How can a helical minibinder grip a surface made largely of strands, where oily side chains lie among backbone groups that need hydrogen bonds? That is the chemical problem posed by this site on a bacterial carboxysome shell protein.

Target sequence: MAKQAVGIIETRGLVSLIEASDAALKAADVSMLGWTKIGSGLVTGFFAGDVAAVKAGVDAGAEAASQVGEVASTQVIPRPHEDLSGLVEM

Starting binder: SNAVVEMFKELIKDIDKLDEKELEEELKAESGLSDEAVKAIVKEMLKAAENLKKFLEEWIEEEENN

This is the structural model for those sequences.
């Protein structure tokens, strides 16, 4: 299966997001899916990998970003594919 | 889920609003980097945003087809 978990790190400002992304990519076997601006100075990066890697990358990225700026939120979306239907999809 | 699908659709709208010149001005103000470095980084950031858009569109399509 090619479908992966998705990690999300939301920061205030571009520099904090760049720091978060650098740290996440170095700390775990994840790839960066991309990023966007959400509004009100918030920017959000998205990362993919297996769920354990994504959790580790998001944790490392958020910690690094918090040293240079504000981390507004983090989130991990496990594989939301129907192949996980044996687990309750909610 | 429906909540994730709706979030992803909103993210696509946000990606479509990105503007190169505004990003260059914001990054320069935050970082103090040279104009050349800022332009190079912003080009990579816009490419990354477009890649995210493709991922989100494919994810939504797969979810809606299942």
């Amino acid at each position: 299966m090619a479908k992966q978990a998705v990690g999300i790190i939301e920061t205030r400002g571009l520099v904090s997001l760049i720091e978060a992304s650098d740290a996440a990519l170095k700390a775990a076997d994840v790839s960066m899916l991309g990023w966007t601006k959400i509004g009100s100075g918030l920017v959000t990066g998205f990362f993919a990998g297996d769920v354990a890697a994504v959790k580790a990358g998001v944790d490392a990225g958020a910690e690094a970003a918090s040293q240079v700026g504000e981390v507004a939120s983090t989130q991990v979306i496990p594989r939301p594919h129907e192949d996980l239907s044996g687990l309750v999809e909610m | 889920s429906n909540a994730v699908v709706e979030m992803f659709k909103e993210l696509i709208k946000d990606i479509d609003k990105l503007d190169e010149k505004e990003l260059e001005e914001e990054l320069k103000a935050e970082s103090g980097l040279s104009d050349e470095a800022v332009k190079a980084i912003v080009k990579e950031m816009l490419k990354a945003a477009e890649n995210l858009k493709k991922f989100l569109e494919e994810w939504i399509e797969e979810e809606e087809n299942n």

All structures here are computed, so every binding outcome is a prediction rather than a measurement. Each variant changes the binder and is compared with the working design, the best so far.

Problem: What does L52G do in helix 3?

Solution: It is predicted to be damaging. Glycine keeps the backbone hydrogen bond to target Leu33 but gives up leucine's packing against target Leu33, Gly34, Trp35 and Phe46, probably leaving that patch poorly covered.

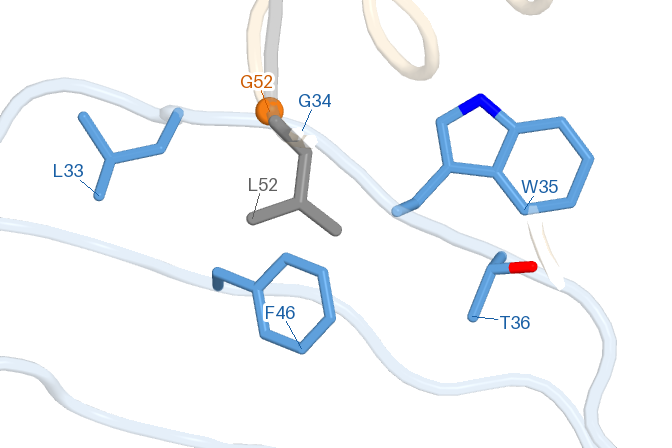
L52G beside target Leu33, Trp35 and Phe46, with the old side chain gray, the new residue orange and the target blue. Dashes in these pictures mark polar contacts in a single prediction; the description keeps to bonds found in a majority of the models.

Problem: How do V4F, I15Q and E30D fare together?

Solution: The predicted effect is strongly negative, and no reliable complex emerges. Binder Ile15 normally rests on target Thr36, while binder Glu30 hydrogen-bonds to the backbone of target Leu14 and Val15. Aspartate may be too short, though any of the changes could be responsible.

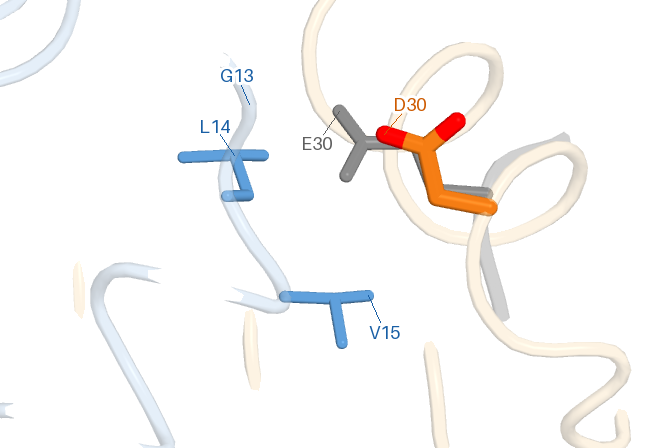
E30D beside target Gly13, Leu14 and Val15.

Problem: What follows from L23M and L56M?

Solution: The variant is predicted to bind worse, and its placement is uncertain. Binder Leu23 lies against target Trp35 and Lys37, whereas binder Leu56 has no consistent partner. Flexible methionines may support the helices less well than branched leucines.

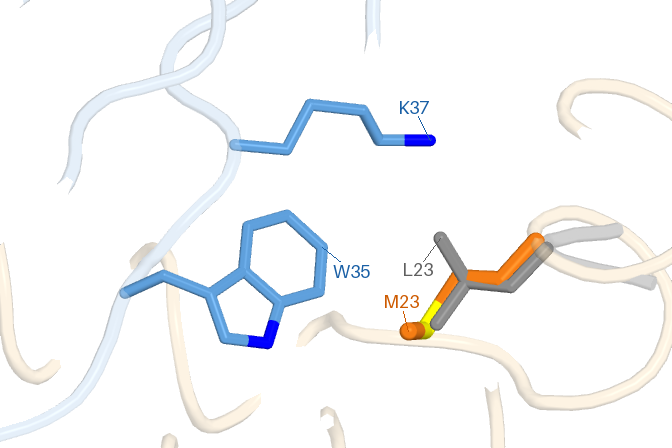
L23M near target Trp35 and Lys37.

Problem: What about E26R, M45L and A48V?

Solution: They are predicted to be very damaging, leaving no dependable binding arrangement. Binder Glu26 forms a salt bridge with target Lys37, which arginine would plausibly repel. The other changes, both beside target Trp35, may also contribute.

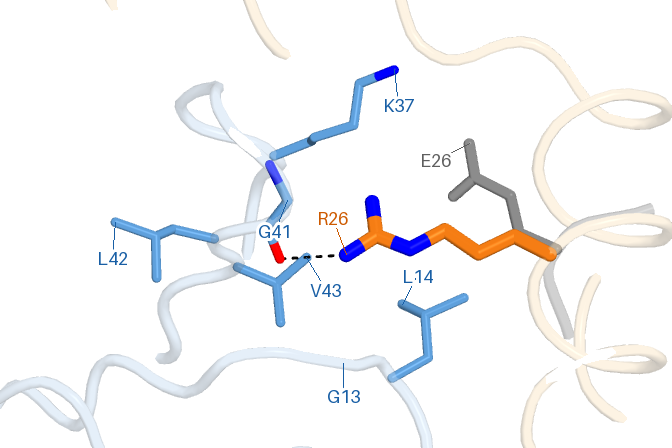
E26R near target Leu14 and Lys37.

Problem: What happens when A48L accompanies L52G?

Solution: The pair is predicted to be advantageous, and both changes enter the working design. Binder Ala48 only grazes the surface, but Leu48 packs against target Met32, Gly34 and Trp35, while binder Gly52 keeps its backbone bond. Since L52G alone is unfavorable, A48L makes the difference in this setting, perhaps by replacing lost bulk one helical turn away.

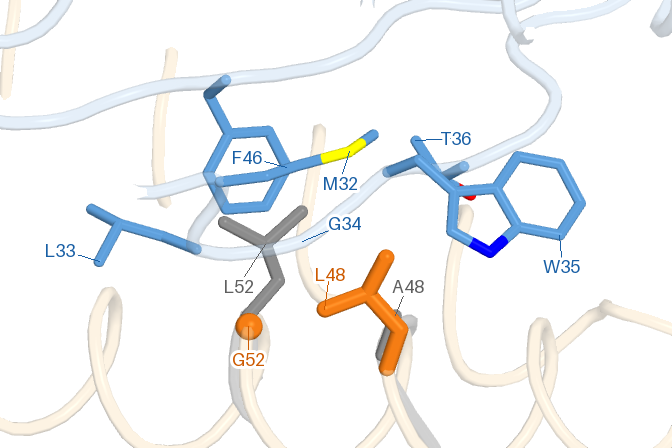
A48L and L52G along target Met32 through Thr36 and Phe46.

Problem: How does the binder respond to A49T and F55Y?

Solution: The variant is inferior by the score. Binder Thr49 adds a hydrogen bond to the backbone of target Trp35, but binder Leu48 loses its packing on that residue, and the ring at binder position 55 loses target Val6. The new bond apparently cannot repay those losses.

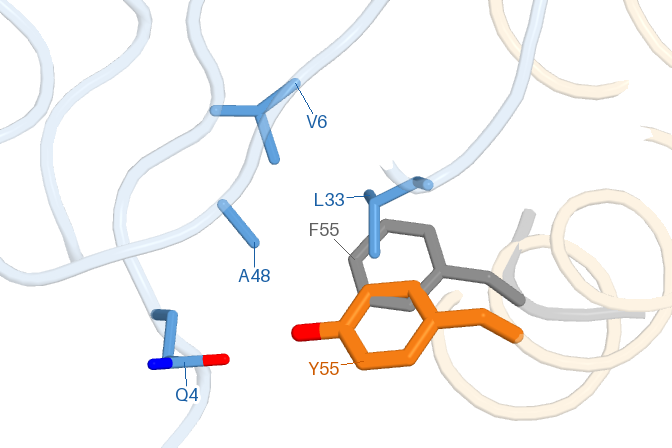
F55Y near target Val6 and Leu33.

Problem: What does M7Y do in helix 1?

Solution: The predicted effect is positive, and Tyr7 joins the working design. Both methionine and tyrosine lie against target Ile8, so the contacts do not explain the gain.

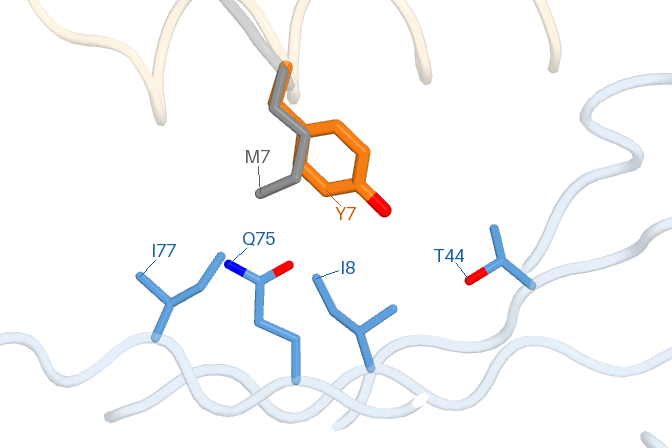
M7Y near target Ile8, Thr44, Gln75 and Ile77.

Problem: What comes of I15T, E30D and L48G?

Solution: This variant is predicted to bind far worse. Binder Thr15 trades packing on target Thr36 for another hydrogen bond. Binder Asp30 loses the bonds to the backbone of target Leu14 and Val15, and binder Gly48 scarcely reaches the strand. Shortening these side chains probably loosens several parts of the interface together.

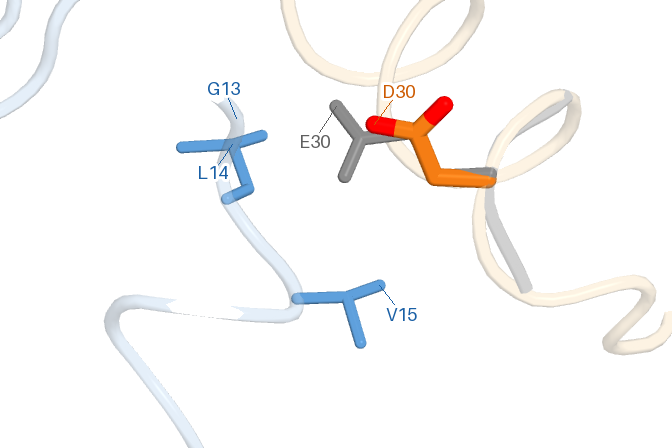
E30D with target Gly13, Leu14 and Val15.

Problem: How do Y7M, L11Y and D14N affect helix 1's fit?

Solution: The variant is predicted to bind better and becomes the working design. Where binder Leu11 meets only target Phe46, tyrosine also covers target Thr36, Ile38 and Thr44. Binder Asn14 hydrogen-bonds to the backbone of target Lys37, replacing aspartate's bond to target Thr36, and the restored Met7 still touches target Ile8. A broad ring plausibly suits this sheet, although no change is isolated.

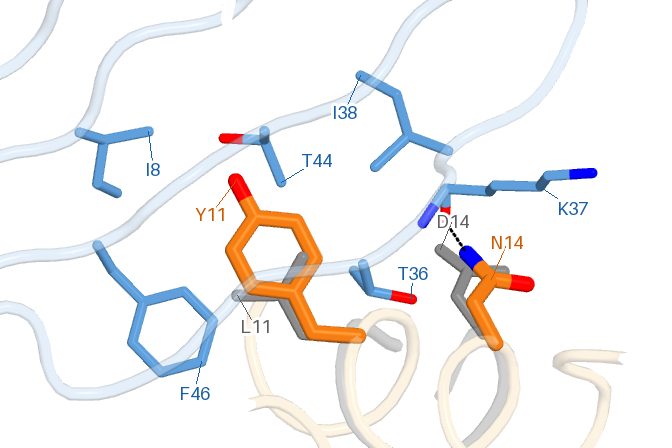
L11Y and D14N among target Thr36, Lys37, Ile38, Thr44 and Phe46.

Problem: What is the effect of L48R alone?

Solution: It is predicted to be damaging. Arginine merely brushes target Met32, Gly34 and Trp35, where leucine sits snugly. Its charged tip seems ill suited to this largely nonpolar patch.

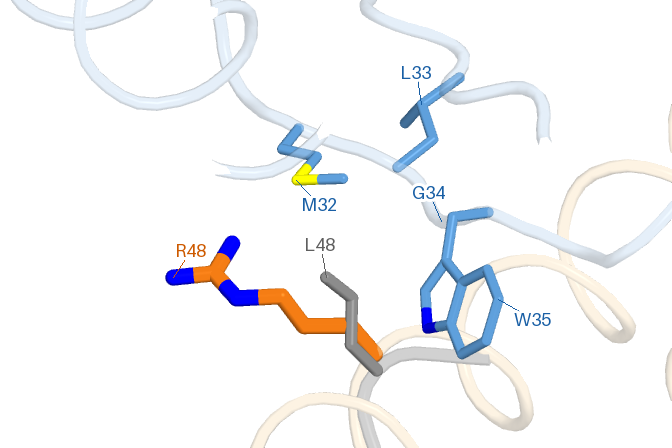
L48R beside target Met32 through Trp35.

Problem: How do Y11E, L48A and F55R perform?

Solution: They are far inferior by the score, with no trustworthy placement. Charges replace the binder rings that cover target Phe46 and Val6, and alanine shortens the reach toward target Met32. Lost hydrophobic packing is the likely shared cause.

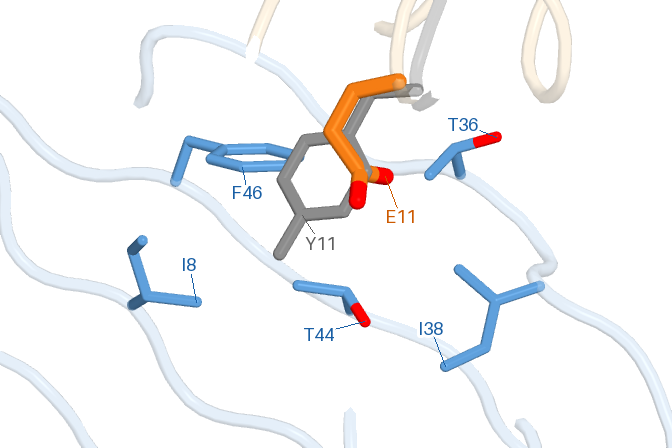
Y11E near target Thr36, Ile38, Thr44 and Phe46.

Problem: What results from L48F with A49S?

Solution: The predicted effect is strongly negative. Despite its size, binder Phe48 makes only glancing contact with target Met32 through Trp35. Binder Ser49 swaps packing on target Trp35 for hydrogen bonds. Shape may matter more here than bulk or added polar bonds.

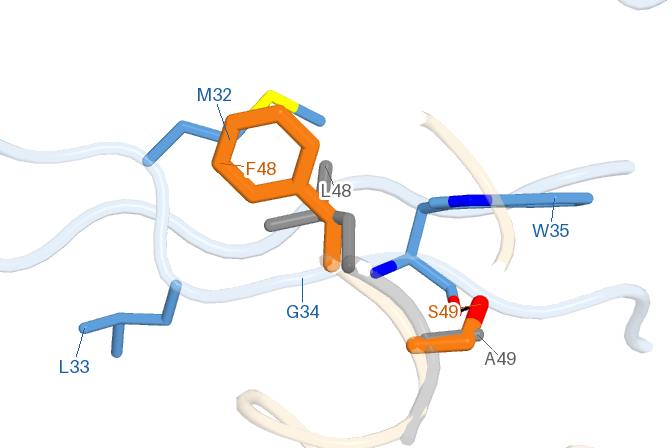
L48F and A49S beside target Met32 through Trp35.

Problem: What do Y11S and W59L do?

Solution: The pair is predicted to be highly damaging. Binder Ser11 retains only target Phe46 among tyrosine's partners. Binder Trp59 covers target Val6, Ile77 and Arg79, a patch leucine hardly reaches. Both smaller side chains probably bury less surface.

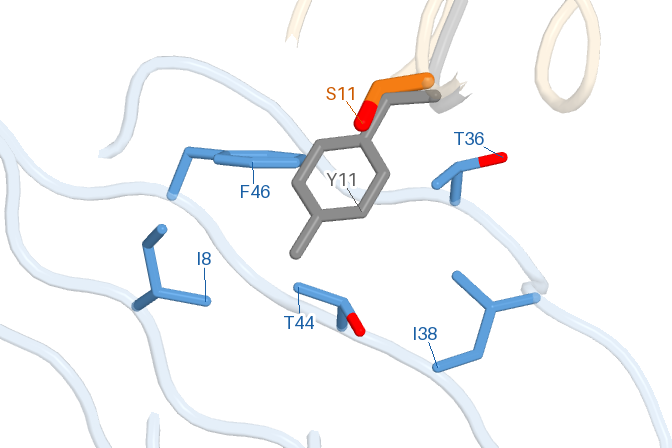
Y11S near target Thr36, Ile38, Thr44 and Phe46.

Problem: Where do E26V, L27F and L48F lead?

Solution: The variant is predicted to bind much worse, and its position cannot be modeled reliably. Valine cannot keep the salt bridge to target Lys37, and rigid rings may fit poorly where the binder's leucines meet target Leu14 and Met32.

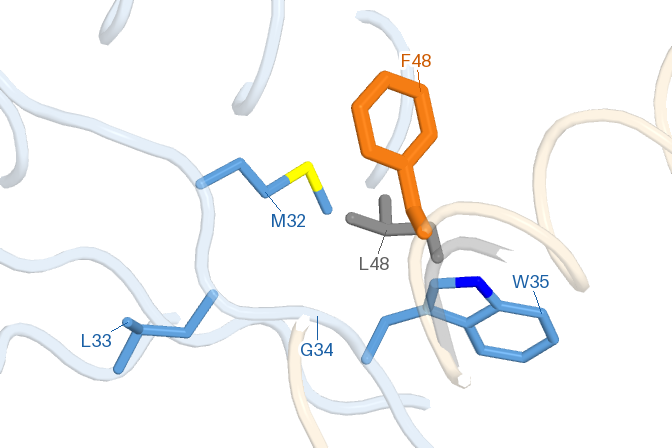
L48F with target Met32 through Trp35.

Problem: What happens with I15F, L18H and L56P?

Solution: The result is far inferior by the score, without a convincing complex. The replaced side chains touch target Thr36, Trp35 with Lys37, and Phe46, respectively. Proline may distort helix 3, while histidine makes a loop contact more polar, but their effects cannot be separated from that of I15F.

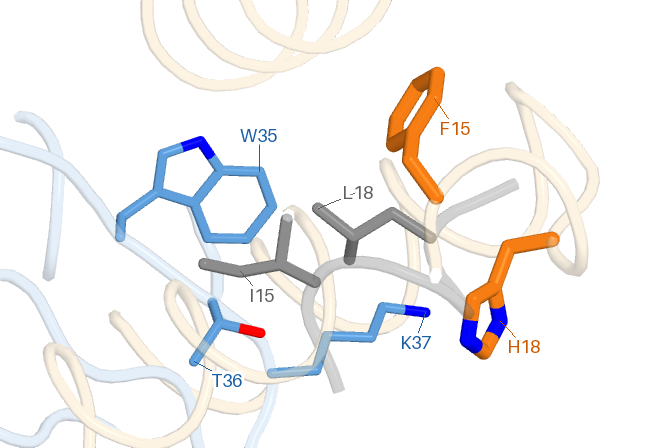
L18H and I15F, laid onto the earlier design's pose, near target Trp35, Thr36 and Lys37.

Problem: How do N14R, E30S and M45K fare?

Solution: Their predicted effect is sharply negative. Binder Arg14 bonds to the backbone of target Ile38 instead of Lys37, and binder Lys45 keeps contact with target Trp35. Binder Ser30 loses glutamate's hydrogen bonds, and binder Leu23 and Leu27 both release target Leu14, suggesting that helix 2 loosens.

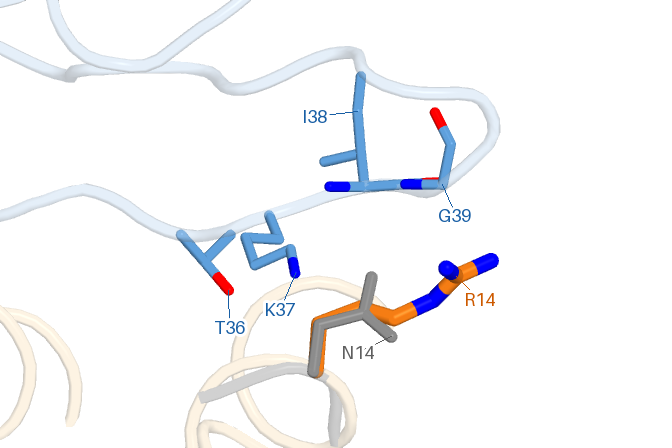
N14R beside target Thr36 through Gly39.

The best design overall carries L11Y, D14N, A48L and L52G, and is predicted to bind far better than the start, with a confidently modeled interface.

Final binder: SNAVVEMFKEYIKNIDKLDEKELEEELKAESGLSDEAVKAIVKEMLKLAENGKKFLEEWIEEEENN

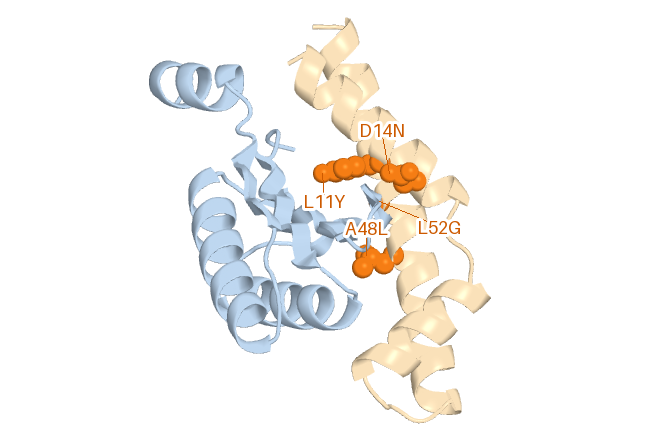
The final complex, with the target pale blue, the binder pale orange and side chains that differ from the start as orange spheres.

The predictions favor closely fitted packing across the target's strands. On the binder, that means a broad tyrosine ring at 11 over target Thr36, Ile38, Thr44 and Phe46, and leucine at 48, paired with glycine at 52, along target Met32 through Trp35. Binder Phe55 and Trp59 cover the area around target Val6, while binder Leu23 and Leu27 meet target Leu14.

The favored polar contacts join binder Glu30 to the backbone of target Leu14 and Val15, binder Glu26 to the charge of target Lys37, and binder Asn14 to that lysine's backbone. Although much of the evidence comes from combined changes, the predictions argue against shortening Glu30, removing Glu26's negative charge, replacing the rings at 11, 55 and 59 with smaller or charged residues, putting proline in helix 3, or making position 48 tiny, charged or aromatic.